# Design review: a nanobody against an actinomycete NIPSNAP protein

The target is a NIPSNAP domain-containing protein from Actinomycetes, and the sequence here may be just one domain of it. The site combines a long, mostly helical stretch with the loop that follows it and side chains from nearby strands.

Target sequence: MFYEIRTEHARPGRGAELARYLDETVIPLHREQGMQVVGSFTGAADTVVWIRRFEDDADRERILEAVHQDPRCAAPAAAVSALTSDPAATIRLVPTAGSALR

Starting nanobody (VHH): QVQLVESGGGLVQPGGSLRLSCAASGFTFSSYAITWVRQAPGKGPEWIATILKDGQAFYDDSTKGRFTISRDNAKNTLYLQMTSLKPEDTALYYCAKPNKDSDDYTNLRGWYRGPGTQVTVSS

Predicted structure:
């Protein structure tokens, strides 16, 4: 089991718009396909972060394949491309012994 | 390796028609949804249409009724039939598919795409 922290880099001044789009469109699509989305956050410099949890790499591959095959994924991907300036960054994490997240 | 190569673009007058082709290789074409995207200079990419592996098609409202997406799985080729072309349809048109190995899969920057074919609509 692991978490992924995914940081989206909105264009200047577009952070709130990107966050709304992620919350209203992108995240629900991923959840419908079985993704555990732990939370989403706005950060400094028009960043938007969302956190996913997977049981293992096979679970991750299965869920992402289901999202990619969904006919509803292309329009959001185009919209995110228009709202962002840089590729998203992804960091894989495992909880510490004291973490409340499991 | 995945390759997508578009063709069929050109200069047309308003009201004209074009058929774009996208030749695919390096993956099992018949197993994937494939998408047409366009991008005009200085603008973000715009989703046009997606066709599923079973042939069901979905369109953006701005081109619905004028553009038809289709596929020929035997030829590994995706098509976009464009009719009633307008100056605002001027753009680079490319086909794309998600890249499940990319960390940027929720963004078209992370998708496989071709170099595109230019469509210019002007009198």
């Amino acid at each position: 089991m692991f978490y992924e922290i995914r940081t989206e880099h909105a264009r200047p001044g577009r952070g709130a718009e990107l966050a709304r789009y992620l919350d209203e469109t992108v995240i629900p699509l991923h959840r419908e396909q079985g993704m555990q989305v732990v939370g989403s956050f706005t950060g400094a410099a028009d960043t938007v972060v969302w956190i996913r949890r997977f049981e293992d790499d096979a679970d991750r591959e299965r869920i992402l394949e289901a999202v990619h095959q969904d006919p509803r994924c292309a329009a959001p991907a185009a919209a995110v491309s228009a709202l962002t300036s840089d590729p998203a960054a992804t960091i894989r994490l495992v909880p510490t012994a004291g973490s409340a997240l499991r | 390796q995945v390759q997508l190569v578009e063709s069929g673009g050109g200069l047309v007058q308003p009201g004209g028609s074009l058929r774009l082709s996208c030749a695919a290789s390096g993956f099992t074409f018949s197993s994937y949804a494939i998408t047409w995207v366009r991008q005009a200079p200085g603008k973000g990419p715009e989703w046009i249409a997606t066709i599923l592996k079973d042939g069901q098609a979905f369109y953006d409202d701005s081109t619905k009724g004028r553009f038809t997406i289709s596929r020929d799985n035997a030829k590994n080729t995706l098509y976009l039939q464009m009719t009633s072309l307008k100056p605002e349809d001027t753009a680079l048109y490319y086909c794309a598919k998600p890249n499940k190995d990319s960390d940027d899969y929720t963004n078209l920057r992370g998708w496989y795409r071709g170099p595109g074919t230019q469509v210019t609509v002007s009198s």

All structures here are predicted, and every verdict on binding is computed from them rather than measured. Numbering runs sequentially along each chain and follows no antibody scheme. Target residues are always identified as such, and all others belong to the binder.

In the starting model, CDR1 meets target Q69, CDR2 rests on target P71, and framework W47 lies against target A74 and A75. CDR3 reaches across the target's helices to its strands and loop. Each candidate makes one replacement in the baseline, the best design so far, and is compared with it.

## The helical face

L108→V is predicted to leave the binder holding the target about as tightly as before. In CDR3, L108 forms a backbone-to-backbone hydrogen bond with target A77 and lies against target A77 and A78. Valine keeps all of this, which suggests that a shorter aliphatic side chain is enough to cover two alanines. The baseline keeps leucine.

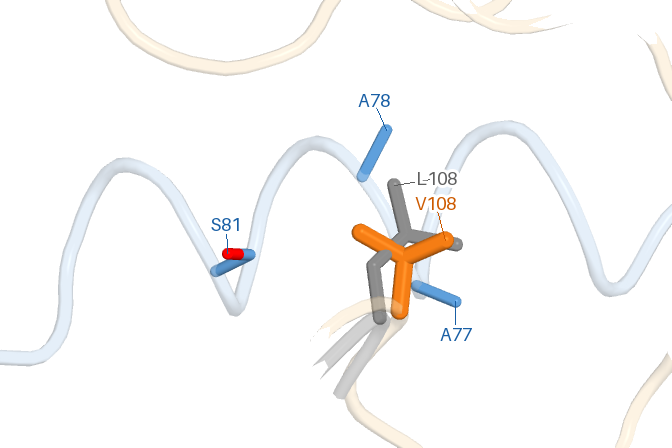
L108→V beside target A77, A78 and S81, with the old side chain in gray, the new one in orange and target residues in blue. Only one of the repeated predictions is pictured each time, with dashes for its possible hydrogen bonds; some don't hold up in repeat predictions, and the text doesn't count them.

With A33→Y, predicted affinity rises far above the baseline's. In CDR1, A33 offers only a backbone hydrogen bond to target Q69. Tyrosine lies along target Q69, D70 and P71 and hydrogen-bonds to the backbone of target H68 and D70. Elsewhere, K100 gains contact with target H68 and Y105 with target H30 and V67, while F58 leaves target P71. The likely explanation is that the ring covers surface a methyl group cannot reach, while its hydroxyl finds exposed backbone. Y33 is carried forward.

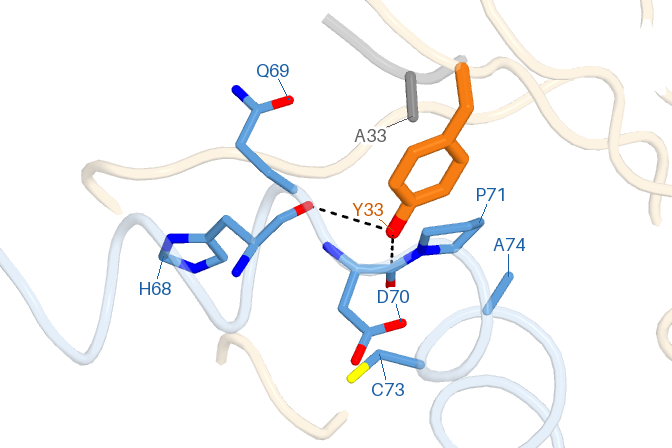
A33→Y with target H68, Q69, D70 and P71.

## The strand edge and the helix flanks

Modelled engagement of the target wanes with D104→Y. This CDR3 aspartate forms a salt bridge with target R6, hydrogen-bonds to the backbone of target A88 and touches target P87, though it sits near the like charge of target E8. Tyrosine rests on target P87 and A88 but makes neither polar interaction. Ring packing appears to be a poor exchange, even with D103 gaining a salt bridge to target R60, and D104 stays.

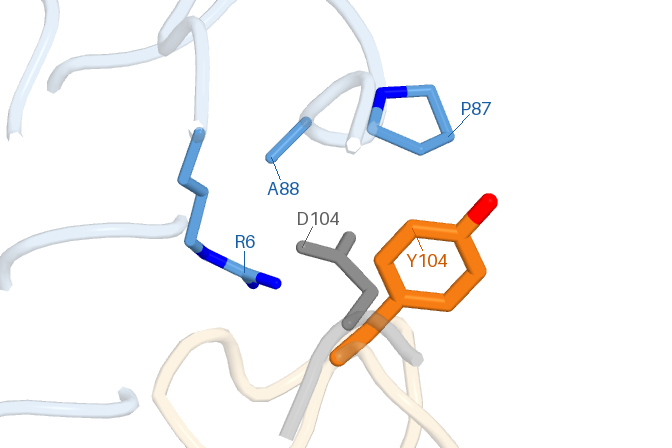
D104→Y with target R6, P87 and A88.

F58→Y is expected to leave binding about as tight as the baseline's. Neither ring has a consistent target contact from this CDR2 position, so the added hydroxyl has no evident partner. Phenylalanine remains.

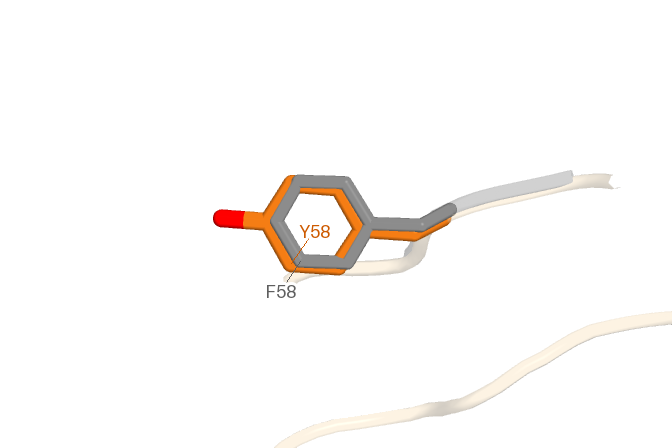
F58→Y, with no target residue near enough to be drawn.

The Y105→W candidate roughly matches the baseline in predicted affinity. In CDR3, Y105 hydrogen-bonds to target H30 and R52 and nestles among target H30, L64, V67 and H68. Tryptophan keeps only the contacts with target L64 and H68. Meanwhile D103 pairs with target R60 and T106 meets target V26 and W50, although D104 leaves target P87. The gains may offset the losses, and tyrosine is retained.

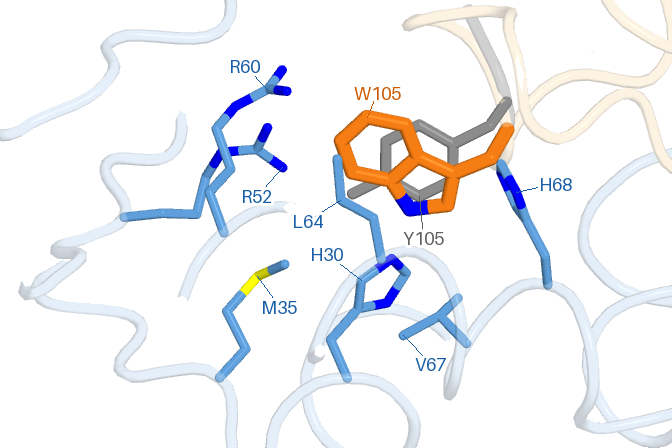
Y105→W among target H30, R52, L64, V67 and H68.

## CDR3 along the helix and the adjoining loop

Predicted engagement falls sharply with L108→D. Leucine in the baseline has its backbone bond to target A77 and its side chain on target A78. The aspartate candidate cannot be placed reliably on the target, so its contacts are unknown. Since valine is tolerated here, a reasonable inference is that this nonpolar patch cannot repay the cost of stripping water from a carboxylate. The replacement is dropped.

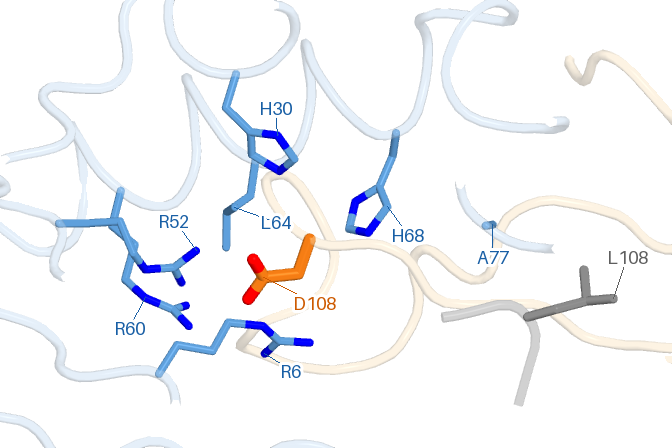
L108→D laid onto the baseline's pose, with target residues including R6, H30, H68 and A77.

R109→L is predicted to loosen the binder's hold. Although it lies near the like charge of target R11, R109 in CDR3 hydrogen-bonds to the backbone of target S81 and T84 and to that threonine's side chain. Leucine only grazes target S81. N107 gains a hydrogen bond to target S81, while Y105 loses contact with target V67. A nonpolar side chain seems poorly suited to this polar end of the helix, and arginine stays.

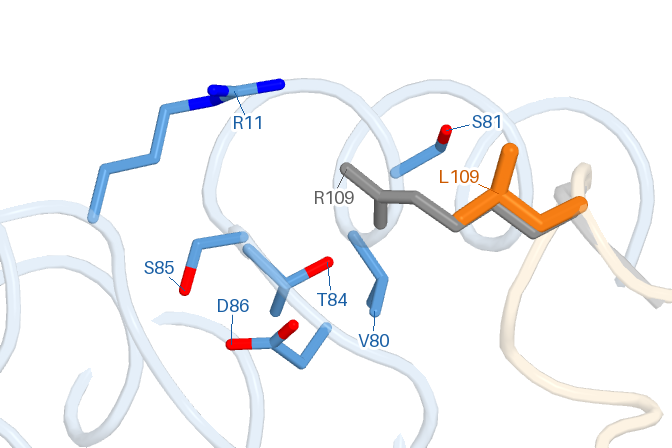
R109→L with target R11, S81, T84 and D86.

With D104→W, computed affinity drops below the baseline's. Tryptophan retains contact with target P87 but gives up the salt bridge to target R6 and the hydrogen bond to target A88. Two aromatics have now fared alike, suggesting that the position favors a small polar side chain, although they do not separate the effect of size from that of charge. D104 is kept.

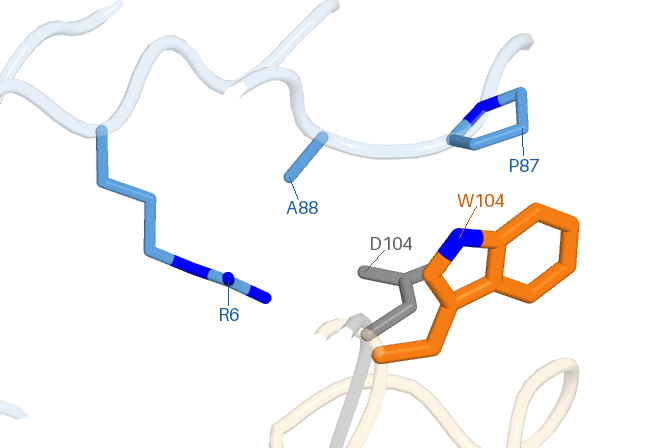
D104→W with target R6, P87 and A88.

Modelled engagement persists almost unchanged with R109→N. Like leucine, asparagine loses arginine's hydrogen bonds and only brushes target S81, while N107 gains a bond to that serine. Here, however, Y105 also meets target R6 and T106 bonds to target E8. Against that, D104 loses its salt bridge to target R6 and N107 leaves target V80. The rearrangement along CDR3 may compensate, since asparagine's own contacts do not explain why it fares better than leucine. The baseline is unchanged.

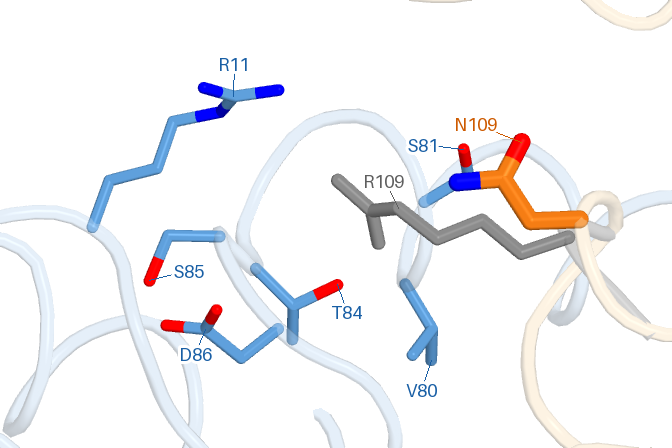
R109→N with target R11, S81, T84 and D86.

## Around target H68 and P71

L52→S is predicted to make the binder hold the target more tightly. In CDR2, L52 rests on target P71, which serine hardly reaches. With serine in place, T50 settles against target P71 and A74 and F58 returns to the proline, though Y33 loses its bond to the backbone of target H68. Removing leucine's hydrophobic bulk may let its neighbors fit the helix better. S52 enters the baseline.

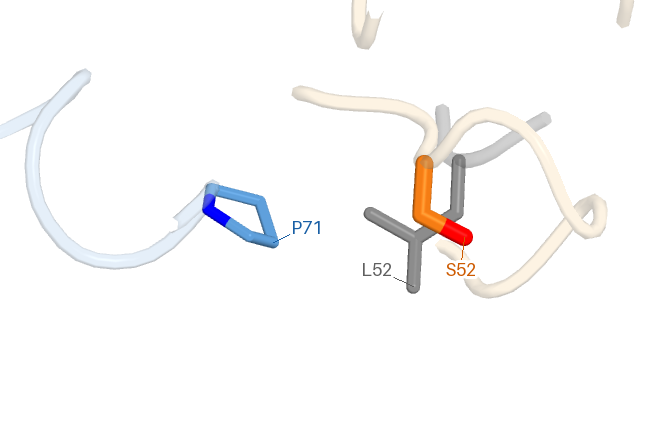
L52→S beside target P71.

The N99→F candidate has lower predicted affinity than this baseline. Both side chains make only glancing contact with target H68 from CDR3, and the one other change is a new salt bridge between K100 and target E65. These contacts do not explain the loss. Asparagine stays.

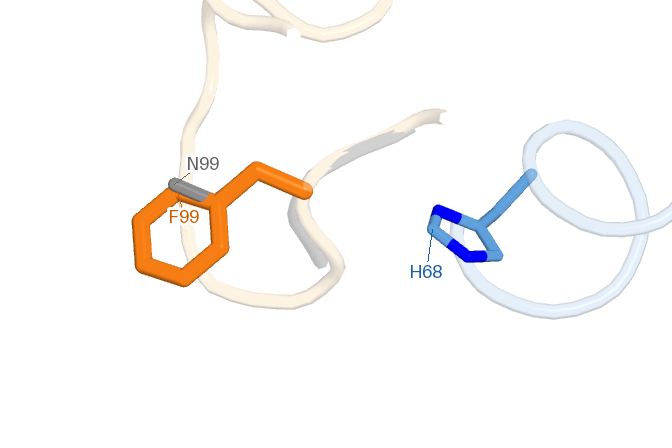
N99→F beside target H68.

Computed engagement holds about level with S52→N. Asparagine restores direct packing on target P71. Farther away, Y105 gains target R6 and T106 bonds to target E8, while D104 loses its salt bridge to target R6. Touching the proline therefore seems harmless in itself, and the preference may be for something smaller or more polar than leucine. Serine is retained.

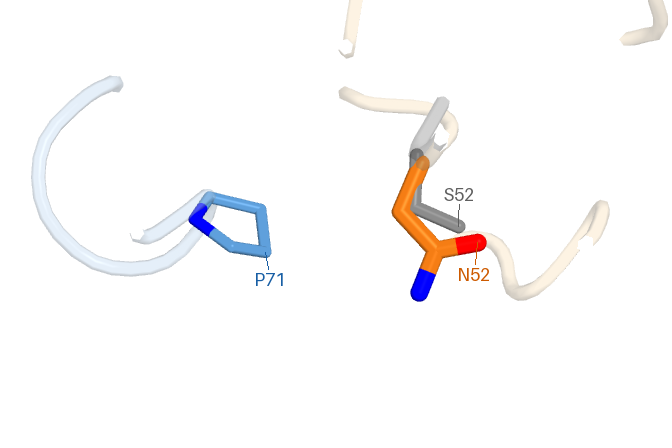
S52→N beside target P71.

## The CDR3 core and the rim of the site

Y105→F is expected to leave the binder bound about as tightly as the baseline. Removing the hydroxyl removes the hydrogen bonds to target H30 and R52, but the ring still lies against target L64, V67 and H68. T106 gains contact with target H30, while D104, N107 and L108 each shed a contact. Taken with the tryptophan result, this suggests that aromatic packing matters more here than the hydroxyl. Y105 remains.

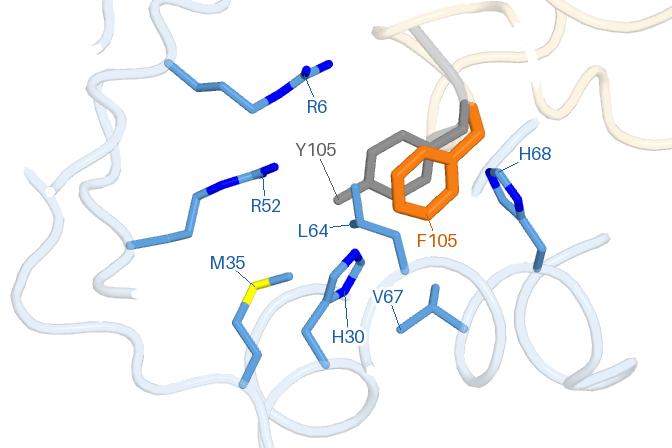
Y105→F among target H30, R52, L64, V67 and H68.

With N107→Q, predicted affinity is about equal to the baseline's. In CDR3, N107 lies against target V80 and S81 and hydrogen-bonds to target S81 and T84. The longer glutamine keeps target V80 but bonds instead to target E8 and the backbone of target D86. Its neighbors adjust: T106 also bonds to target E8, and L108 trades its backbone bond with target A77 for one with target S81. One polar network appears to replace another of similar worth, and the replacement is not adopted.

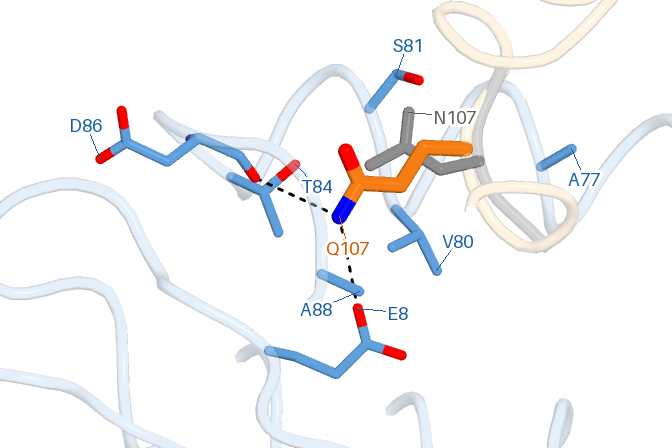
N107→Q with target E8, V80, S81, T84 and D86.

Modelled engagement is essentially unaltered by Y32→N. In this baseline the CDR1 tyrosine only skims target Q69, and asparagine has no lasting contact, so there appears to be little to lose. Y32 is kept.

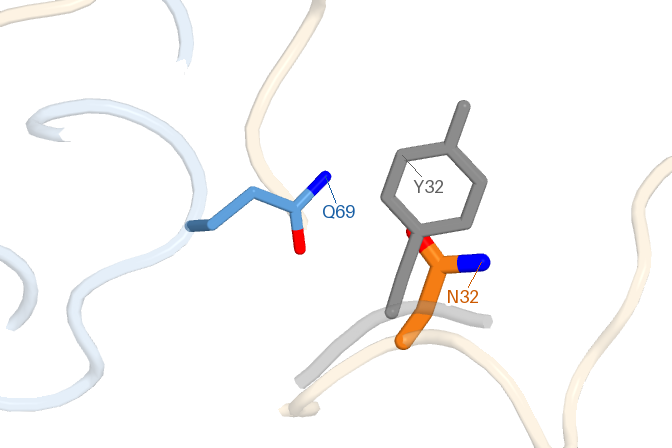
Y32→N beside target Q69.

N107→S is predicted to tighten binding. Serine stays against target V80 and S81 but gives up asparagine's hydrogen bonds to target S81 and T84. Around it, Y105 meets target R6, T106 bonds to target E8, and the L108 backbone bonds to target S81. D104 loses both its salt bridge to target R6 and its unfavorable proximity to target E8. A smaller residue may let CDR3 seat better, but several of these shifts also occur with glutamine, so none alone explains the gain. S107 is carried forward.

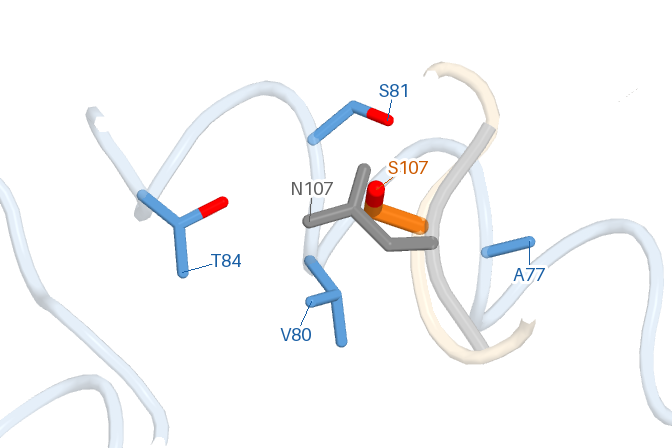
N107→S with target A77, V80, S81 and T84.

The R109→S candidate falls below the new baseline in predicted affinity. Arginine now hydrogen-bonds to the backbone of target T84 and D86 and to the threonine's side chain. Serine makes only faint contact with target S81, and nothing is gained elsewhere. Polarity alone is apparently insufficient: losing arginine's bonds seems costly unless the rest of CDR3 makes up for it, as it may with asparagine. R109 stays.

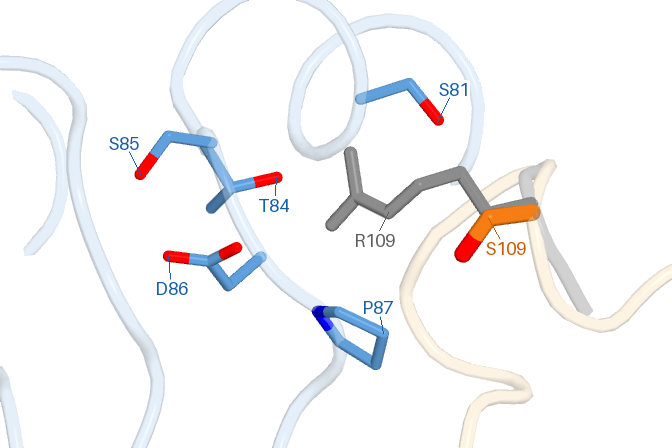
R109→S with target S81, T84, S85, D86 and P87.

Predicted engagement remains much the same with K100→P. This CDR3 lysine lies against target H68 and has no salt bridge in the baseline. Proline touches the histidine more lightly and leaves the other contacts intact, suggesting that the lysine contributes little. The baseline keeps K100.

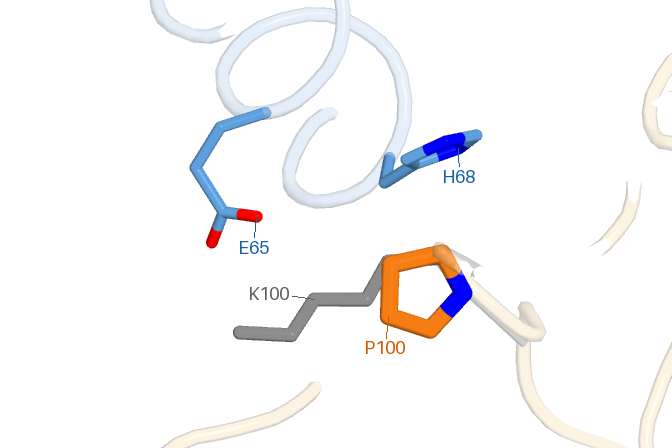
K100→P with target E65 and H68.

## The interface as a whole

The best design in the series is A33→Y/L52→S/N107→S. Its predicted binding is far better than that of the starting nanobody, and its interface is modelled with confidence.

Final sequence: QVQLVESGGGLVQPGGSLRLSCAASGFTFSSYYITWVRQAPGKGPEWIATISKDGQAFYDDSTKGRFTISRDNAKNTLYLQMTSLKPEDTALYYCAKPNKDSDDYTSLRGWYRGPGTQVTVSS

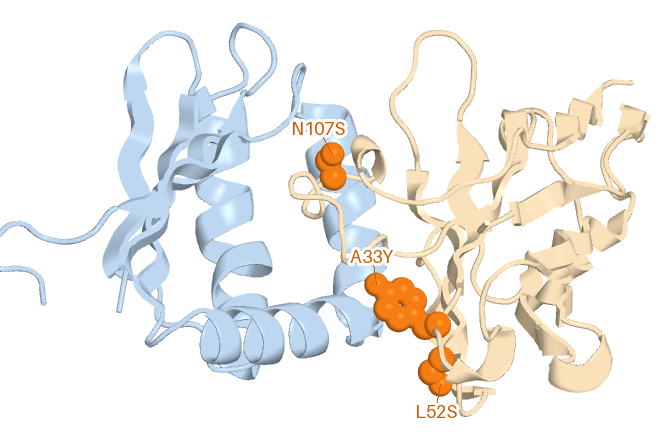
The final complex, with the target in pale blue, the binder in pale orange and the side chains of A33→Y/L52→S/N107→S as orange spheres.

On the helical face, the predictions favor tyrosine at binder position 33 to cover target Q69 through P71, the largest gain seen. Beside it they favor a compact polar residue at 52, either serine or asparagine, with T50 and F58 meeting target P71. W47 and W111 also lie on this face, but their contribution is untested.

In CDR3, the predictions favor aspartate at 104, an aromatic ring at 105, serine at 107, an aliphatic residue at 108 and arginine at 109 to reach the target's loop backbone. The value of D104 may lie in its size and its bond to target A88, because other candidates lose its salt bridge with no net penalty. Binder positions 32, 58 and 100 each tolerate the one replacement tried.

The predictions weigh most heavily against aspartate at 108, where the binder faces target alanines. They also disfavor large aromatics at 104, phenylalanine at 99, and leucine or serine at 109. Overall, they favor bulk where it covers open helical surface, and smaller side chains where these appear to let neighboring residues fit.